Side-chain replacements in a nanobody directed at a HicA family toxin

The target is a type II toxin-antitoxin system HicA family toxin from Pseudomonadota, with the sequence: MATYEREVKRLLVEAGWGRVRQSAGSHEQWQHPGDRSPKTITVPSKIKSRHTANNILKSAGLQKAF

The starting binder is a nanobody (VHH) of 121 residues: QVQLQESGGGLVQAGGSLRLSCAASGTILRSNSNGWYRQAPGKEREFVAAIILGGTLEYADSVKGRFTISRDNAKNTVYLQMNSLKPEDTAVYYCAVWEVDRETGDGRTYWGQGTQVTVSS

In silico complex, binder last:
């Protein structure tokens, strides 16, 4: 079954986001160099749900992709 | 091995102008996001302006219309033109480069040493 984390990360990187810390367990912390709200978003290492993927993109200020 | 060298700070009267420069080595500015932050005494470092990966320009609301970020890719140097300066712009200004590893997504910020800007009334 395909998962979404690879494509979500690619879209985040293209928009200037970068991973700054991996939290305990299966979550990562991502930040953008610009003035963002929120300044940090949490990204699961595995993303199995289209809704989770689109919610992460929305939190990053991006359009839905799934 | 990334080095960022800032210049152009100083003392200026309110309403005046300054141009900051940040020459980079060990990184390629046009391949990354880069810009300027500032920190006044007793305050948190705050975003001023950036050229985001892909070329988008972003500015803090407090500097829009007064500050202009630009980059000379041949010189690997990013600039901040500061016009209509106010006493509240007084701060140490830091050049920053935000590198992101395209394979892993890992981000890393490199900082310059800072240059003092003081705006007298």
């Amino acid at each position: 079954m395909a998962t979404y984390e690879r494509e979500v990360k690619r879209l985040l990187v293209e928009a200037g986001w970068g991973r700054v810390r991996q939290s305990a367990g299966s979550h990562e912390q991502w930040q953008h160099p610009g003035d963002r709200s929120p300044k940090t978003i949490t990204v699961p290492s595995k993303i199995k749900s289209r809704h989770t993927a689109n919610n992460i993109l929305k939190s990053a200020g991006l359009q839905k992709a799934f | 091995q990334v080095q960022l060298q800032e210049s152009g700070g100083g003392l200026v009267q309110a309403g005046g102008s300054l141009r900051l420069s940040c020459a980079a080595s060990g990184t390629i500015l046009r391949s990354n996001s880069n810009g300027w932050y500032r920190q006044a005494p007793g305050k948190e470092r705050e975003f001023v302006a950036a050229i985001i990966l892909g070329g988008t320009l972003e500015y803090a609301d407090s500097v829009k219309g007064r500050f202009t970020i630009s980059r000379d890719n041949a010189k690997n140097t990013v600039y901040l033109q500061m016009n209509s300066l106010k006493p509240e712009d007084t701060a140490v200004y830091y050049c920053a480069v935000w590198e992101v590893d395209r394979e892993t997504g890992d981000g890393r910020t490199y900082w310059g040493q800072g240059t003092q800007v003081t705006v007298s009334s």

Residues are numbered sequentially along each chain, not by an antibody convention. All structures and effects on binding are computed estimates, and none has been tested by experiment.

The site spans two stretches of the target. One runs from a helix end at Val13, through a loop, into a strand bearing Gly18, Arg19 and Val20. The other leads from the strand residues Trp30 and Gln31 into the loop from His32 to Arg36.

In the starting model, binder Ser33, Ile52 and Trp98 surround target Pro33, whose backbone accepts a hydrogen bond from binder Tyr37. Binder Phe47 lies against target Gly34 and Asp35, and binder Glu58 pairs with target Arg36. In the binder's CDR3 loop, Val100 meets target Val13 and Gly18, while Gly105, Asp106 and Gly107 engage target Arg19. Each mutant is made from the running best, initially this design.

The Arg30→Ser mutant is predicted to bind about as well as the running best. Neither side chain at this CDR1 position keeps a contact with the target, which may be why losing the positive charge matters so little. Arg30 stays.

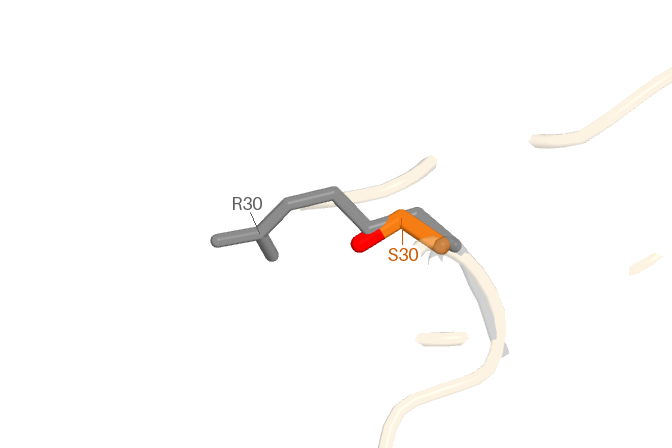
Binder Arg30→Ser, with the old side chain gray and the new one orange; target residues, blue in close-ups, are too distant to be drawn here. The close-ups each come from a single predicted structure, whose polar contacts are dashed; the text goes by what most predictions agree on, which may be fewer bonds.

Thr104→Gly, in CDR3, is computed to bind far less tightly than the running best. The threonine only grazes target Arg19, yet the glycine mutant cannot be placed reliably on the target. So slight a contact does not explain the loss, and glycine may instead make the loop too flexible. The binder keeps Thr104.

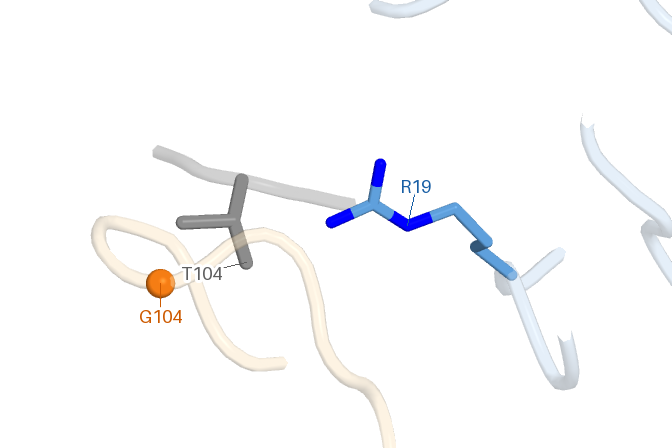
Thr104→Gly beside target Arg19, with the mutant laid onto the earlier design's pose.

Versus the running best, Leu53→Gly is expected to be about an equally good binder. This CDR2 leucine brushes target Val13, Glu14 and Gly16, whereas glycine makes no lasting contact. Those peripheral touches apparently contribute little, and the replacement is not adopted.

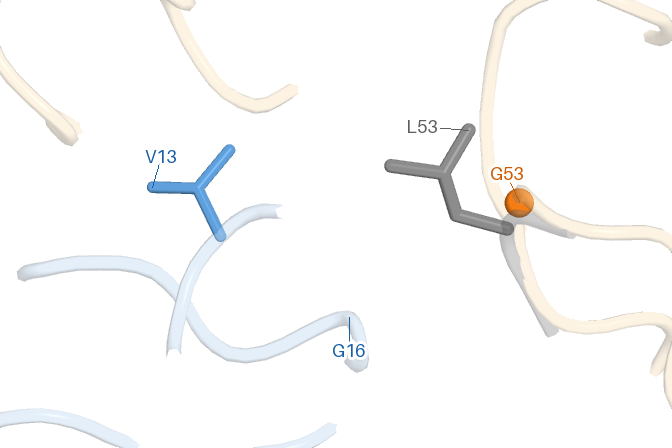
Leu53→Gly with target Val13 and Gly16.

With Gly105→Asp, the modelled complex seems much more loosely bound. The CDR3 glycine forms a main-chain hydrogen bond with the backbone of target Arg19, but with aspartate no dependable arrangement of the complex emerges. Glycine fits tight spaces and adopts backbone angles that other residues resist, so a charged side chain may crowd the site or distort the loop. Gly105 is retained.

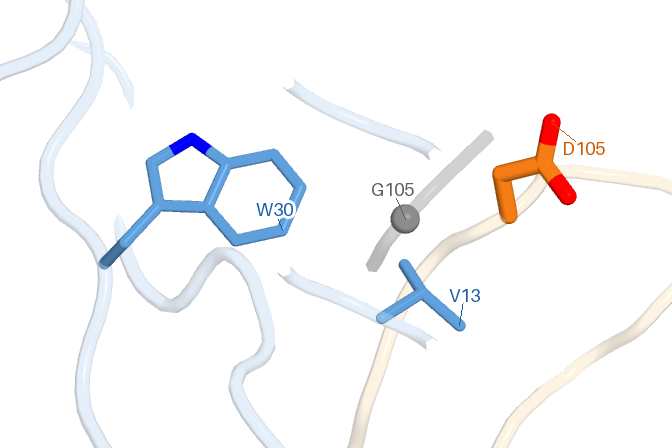
Gly105→Asp laid onto the earlier design's pose, with target Val13 and Trp30.

For Leu29→Pro, predicted binding is better than that of the running best. Neither residue holds a contact with the target, so the interface offers no direct explanation. Proline restricts the backbone and might steady CDR1 in a useful shape. Pro29 is carried forward.

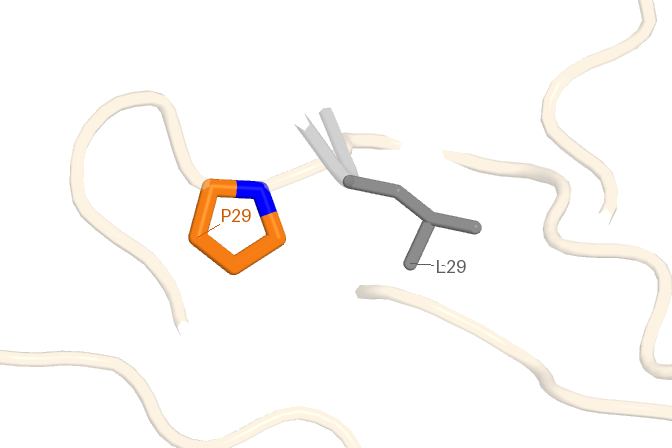
Leu29→Pro, with the earlier binder laid onto the mutant's pose and no target residue near enough to draw.

The Asp106→Asn mutant is expected to bind about as avidly as the running best. In CDR3, a salt bridge to target Arg19 becomes a hydrogen bond to the same residue. A neutral polar partner of similar shape appears to serve this arginine as well as a charged one. Asp106 remains.

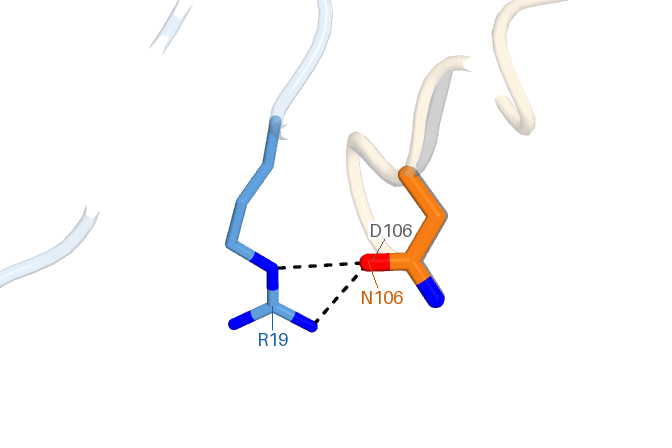
Asp106→Asn with target Arg19.

Thr104→Leu is predicted to bind far less tightly than the running best. Threonine's glancing contact with target Arg19 gives way to a complex whose geometry is uncertain. Since both glycine and a larger hydrophobic residue fare badly, CDR3 may depend on threonine's hydroxyl or its branching near the backbone to hold its shape. Thr104 is again kept.

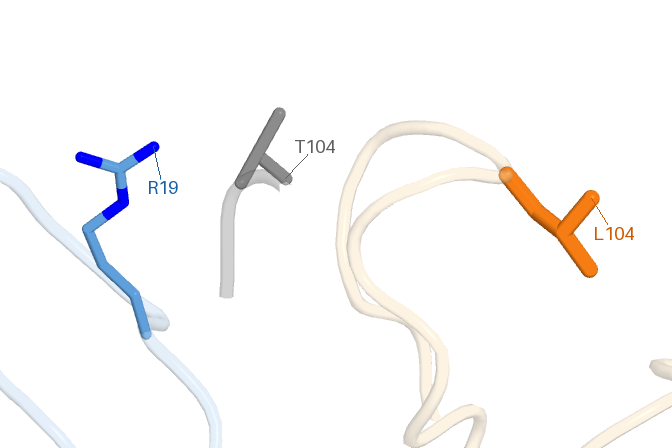
Thr104→Leu laid onto the earlier design's pose, next to target Arg19.

Against the running best, Leu53→Met is computed to be a comparable binder. Methionine preserves leucine's light contact with target Val13 and Glu14, though not with Gly16. Together with the glycine mutant, this suggests a tolerant position at the rim of the interface. Leu53 is left in place.

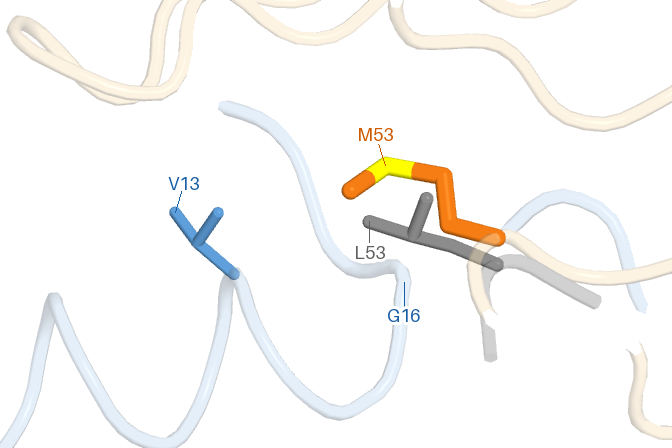
Leu53→Met with target Val13 and Gly16.

With Thr109→Trp, the modelled complex seems more tightly bound. The CDR3 threonine has no persistent partner on the target, whereas tryptophan hydrogen-bonds to target Gln31 and rests against target Pro33. The indole offers reach, a hydrogen-bond donor and a flat face suited to a proline ring, which plausibly accounts for the gain. Trp109 joins Pro29 in the running best.

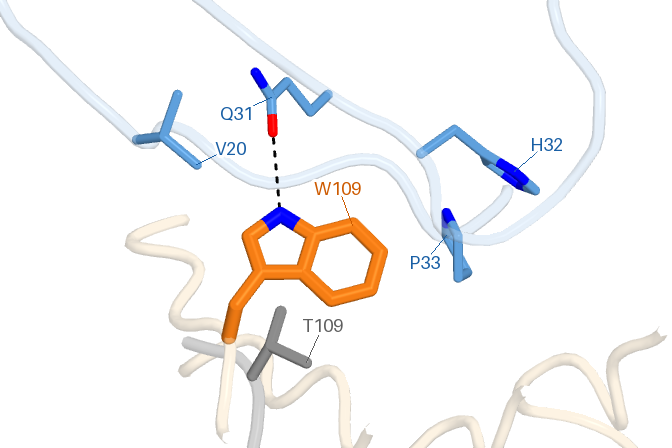
Thr109→Trp with target Val20, Gln31, His32 and Pro33.

For Trp98→Arg, predicted binding is far worse. In the current running best, this CDR3 tryptophan lies against target Gly18, Val20, Gln31 and Pro33 and hydrogen-bonds to the backbone of Gly16. Arginine bonds to the backbones of target Gly18 and Gln31, but its packing is limited to Gly18 and Pro33, and binder Trp109 loses its bond to Gln31. New polar contacts apparently cannot make up for a broad ring bridging both stretches of the site. The replacement is discarded.

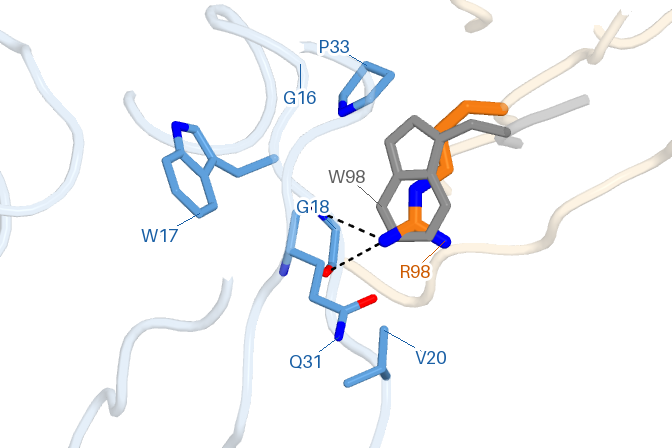
Trp98→Arg with target Gly16, Gly18, Val20, Gln31 and Pro33.

The Glu58→Trp mutant is expected to bind far less avidly than the running best. The CDR2 glutamate forms a salt bridge with target Arg36, while tryptophan settles against target Gly34 and Asp35 instead. A bulky ring on this polar loop seems a poor exchange for a complementary charge, and Glu58 stays.

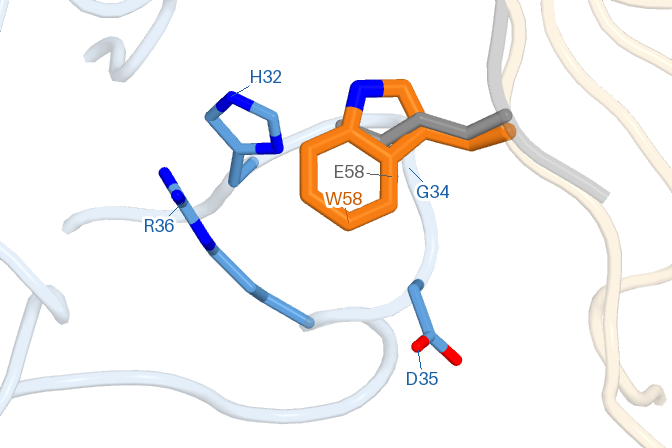
Glu58→Trp with target His32, Gly34, Asp35 and Arg36.

Val100→Pro is computed to bind less tightly than the running best. Valine nestles against target Val13 and Gly18, but proline maintains no contact from this CDR3 position. The loss probably reflects that missing nonpolar patch, perhaps compounded by proline's constraint on the backbone. Val100 is retained.

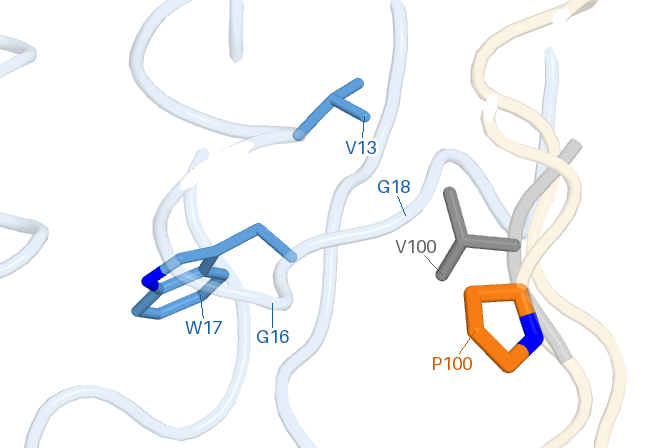
Val100→Pro with target Val13, Gly16, Trp17 and Gly18.

Versus the running best, Ser33→Thr is predicted to be about as good a binder. Either residue at this CDR1 position sits against target Pro33, although in the mutant binder Ile52 no longer meets target His32 and Pro33. The extra methyl group seems to be accommodated with no net benefit, and the binder keeps Ser33.

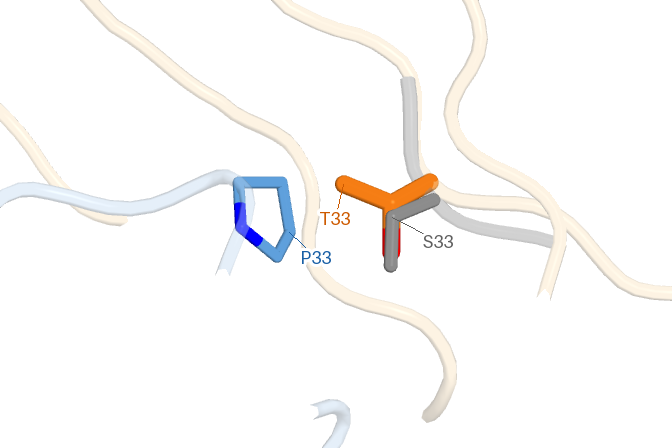
Binder Ser33→Thr with target Pro33.

With Gly107→Ala, the modelled complex seems about as tightly bound as before. Alanine preserves the backbone-to-backbone hydrogen bond between this CDR3 position and target Arg19, and adds contact with target Gly18. There appears to be room for a methyl group but little reward for it, so Gly107 remains.

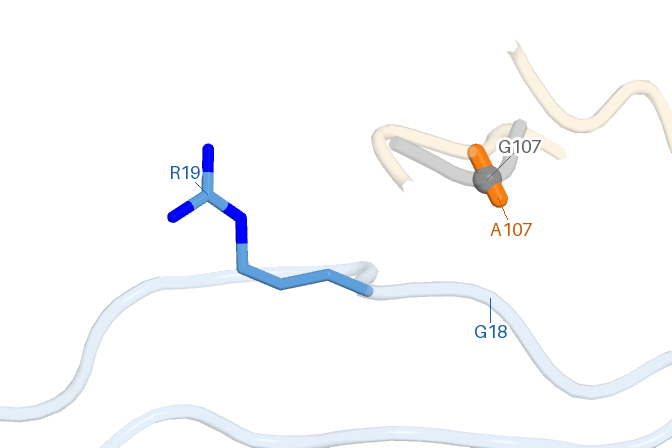
Gly107→Ala with target Gly18 and Arg19.

For Trp98→Ser, computed binding is far worse than that of the running best. Serine reaches only target Pro33, giving up the packing against Gly18, Val20 and Gln31 and the bond to Gly16. Binder Trp109 gains a contact with target His32, evidently too little to compensate. The small side chain probably leaves the middle of the interface underfilled, and it is not adopted.

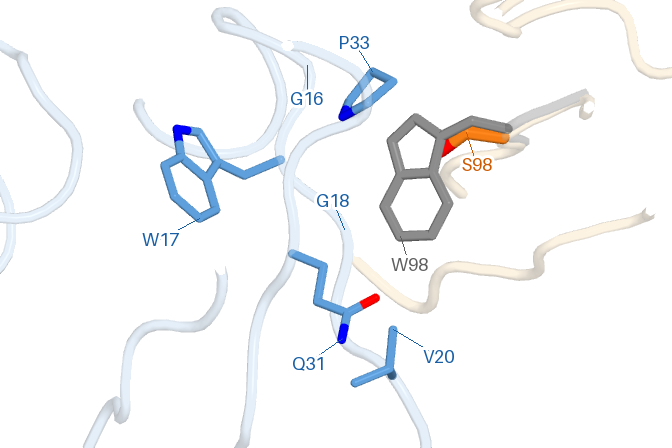
Trp98→Ser with target Gly16, Gly18, Val20, Gln31 and Pro33.

The Gly107→Leu mutant is predicted to bind much less avidly than the running best. Leucine keeps the backbone bond to target Arg19 and adds contacts with target Gly18, Gln31 and Pro33. However, binder Ser33 and Ile52 both lose their hold on Pro33, and binder Trp98 loses its bond to target Gly16. Unlike alanine, leucine seems large enough to displace its neighbors, so added contacts at one position can accompany a poorer overall fit. Gly107 is kept.

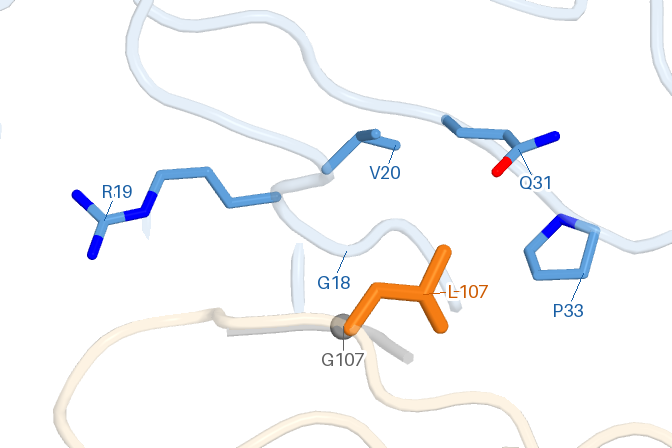
Gly107→Leu with target Gly18, Arg19, Val20, Gln31 and Pro33.

Glu58→Val is expected to bind less tightly than the running best. The salt bridge to target Arg36 disappears, leaving only a faint contact with target Asp35. Both a small and a large uncharged replacement do worse here, which points to the lost charge pair as a shared cause. Glu58 is retained.

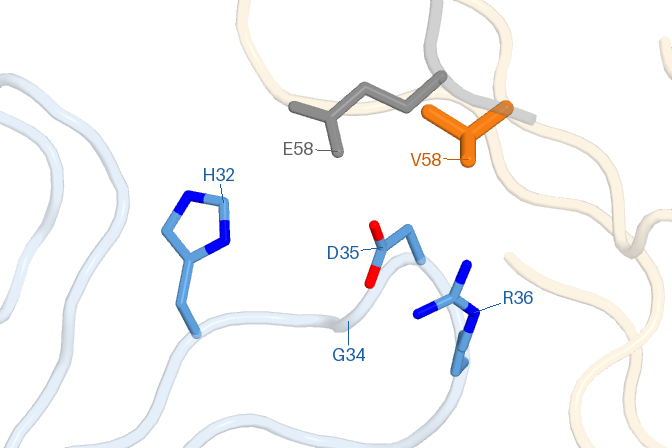
Glu58→Val with target His32, Gly34, Asp35 and Arg36.

Versus the running best, Trp98→Phe is predicted to be the stronger binder. Phenylalanine gives up the hydrogen bond to target Gly16 but still covers Gly18, Val20, Gln31 and Pro33, and the binder's framework residue Phe47 gains contact with Pro33. Read alongside arginine and serine, this suggests that aromatic packing matters more here than hydrogen bonding, and the smaller ring may let the surfaces settle together. Phe98 is carried forward.

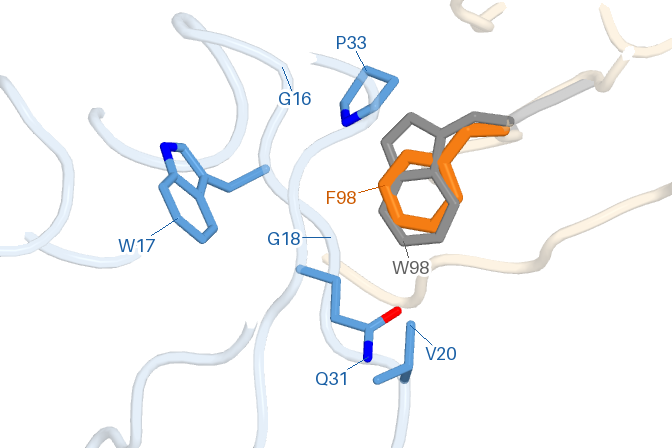
Trp98→Phe with target Gly16, Gly18, Val20, Gln31 and Pro33.

The best design overall combines Leu29→Pro, Thr109→Trp and Trp98→Phe. It is predicted to bind far better than the starting nanobody, and its interface is modelled with confidence.

Its sequence is: QVQLQESGGGLVQAGGSLRLSCAASGTIPRSNSNGWYRQAPGKEREFVAAIILGGTLEYADSVKGRFTISRDNAKNTVYLQMNSLKPEDTAVYYCAVFEVDRETGDGRWYWGQGTQVTVSS

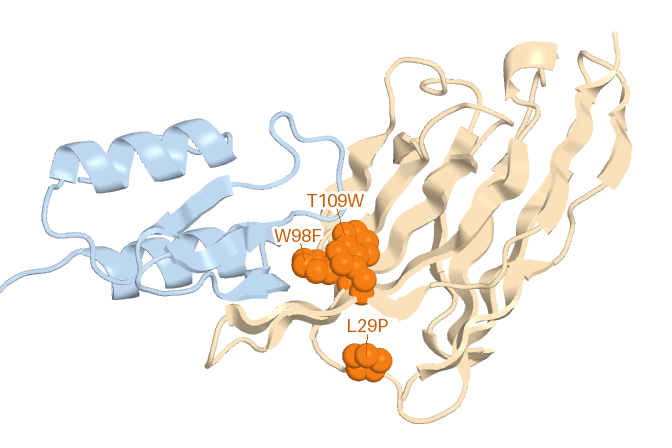
The whole final complex, with the target pale blue, the binder pale orange and the side chains that differ from the start as orange spheres.

The predictions favor a binder that encloses target Pro33 and covers the neighboring strands with aromatic side chains. Phenylalanine is the best residue tried at binder position 98, and tryptophan at 109 adds both packing and a hydrogen bond to target Gln31. Binder Ser33, Tyr37, Phe47 and Ile52 complete the enclosure, although the last three are not varied. On the flanks, the models favor glutamate at binder position 58 to pair with target Arg36, and valine at 100 against target Val13, Trp17 and Gly18.

Along target Arg19, the models prefer a CDR3 that can lie backbone to backbone with the strand, with threonine at 104, glycine at 105, aspartate or asparagine at 106, and glycine or alanine at 107. Proline is favored at binder position 29 despite having no steady contact, while the replacements tried at 30, 33 and 53 make little difference. The predictions argue against arginine or serine at 98, hydrophobic residues at 58, proline at 100, glycine or leucine at 104, aspartate at 105, and a side chain as bulky as leucine at 107.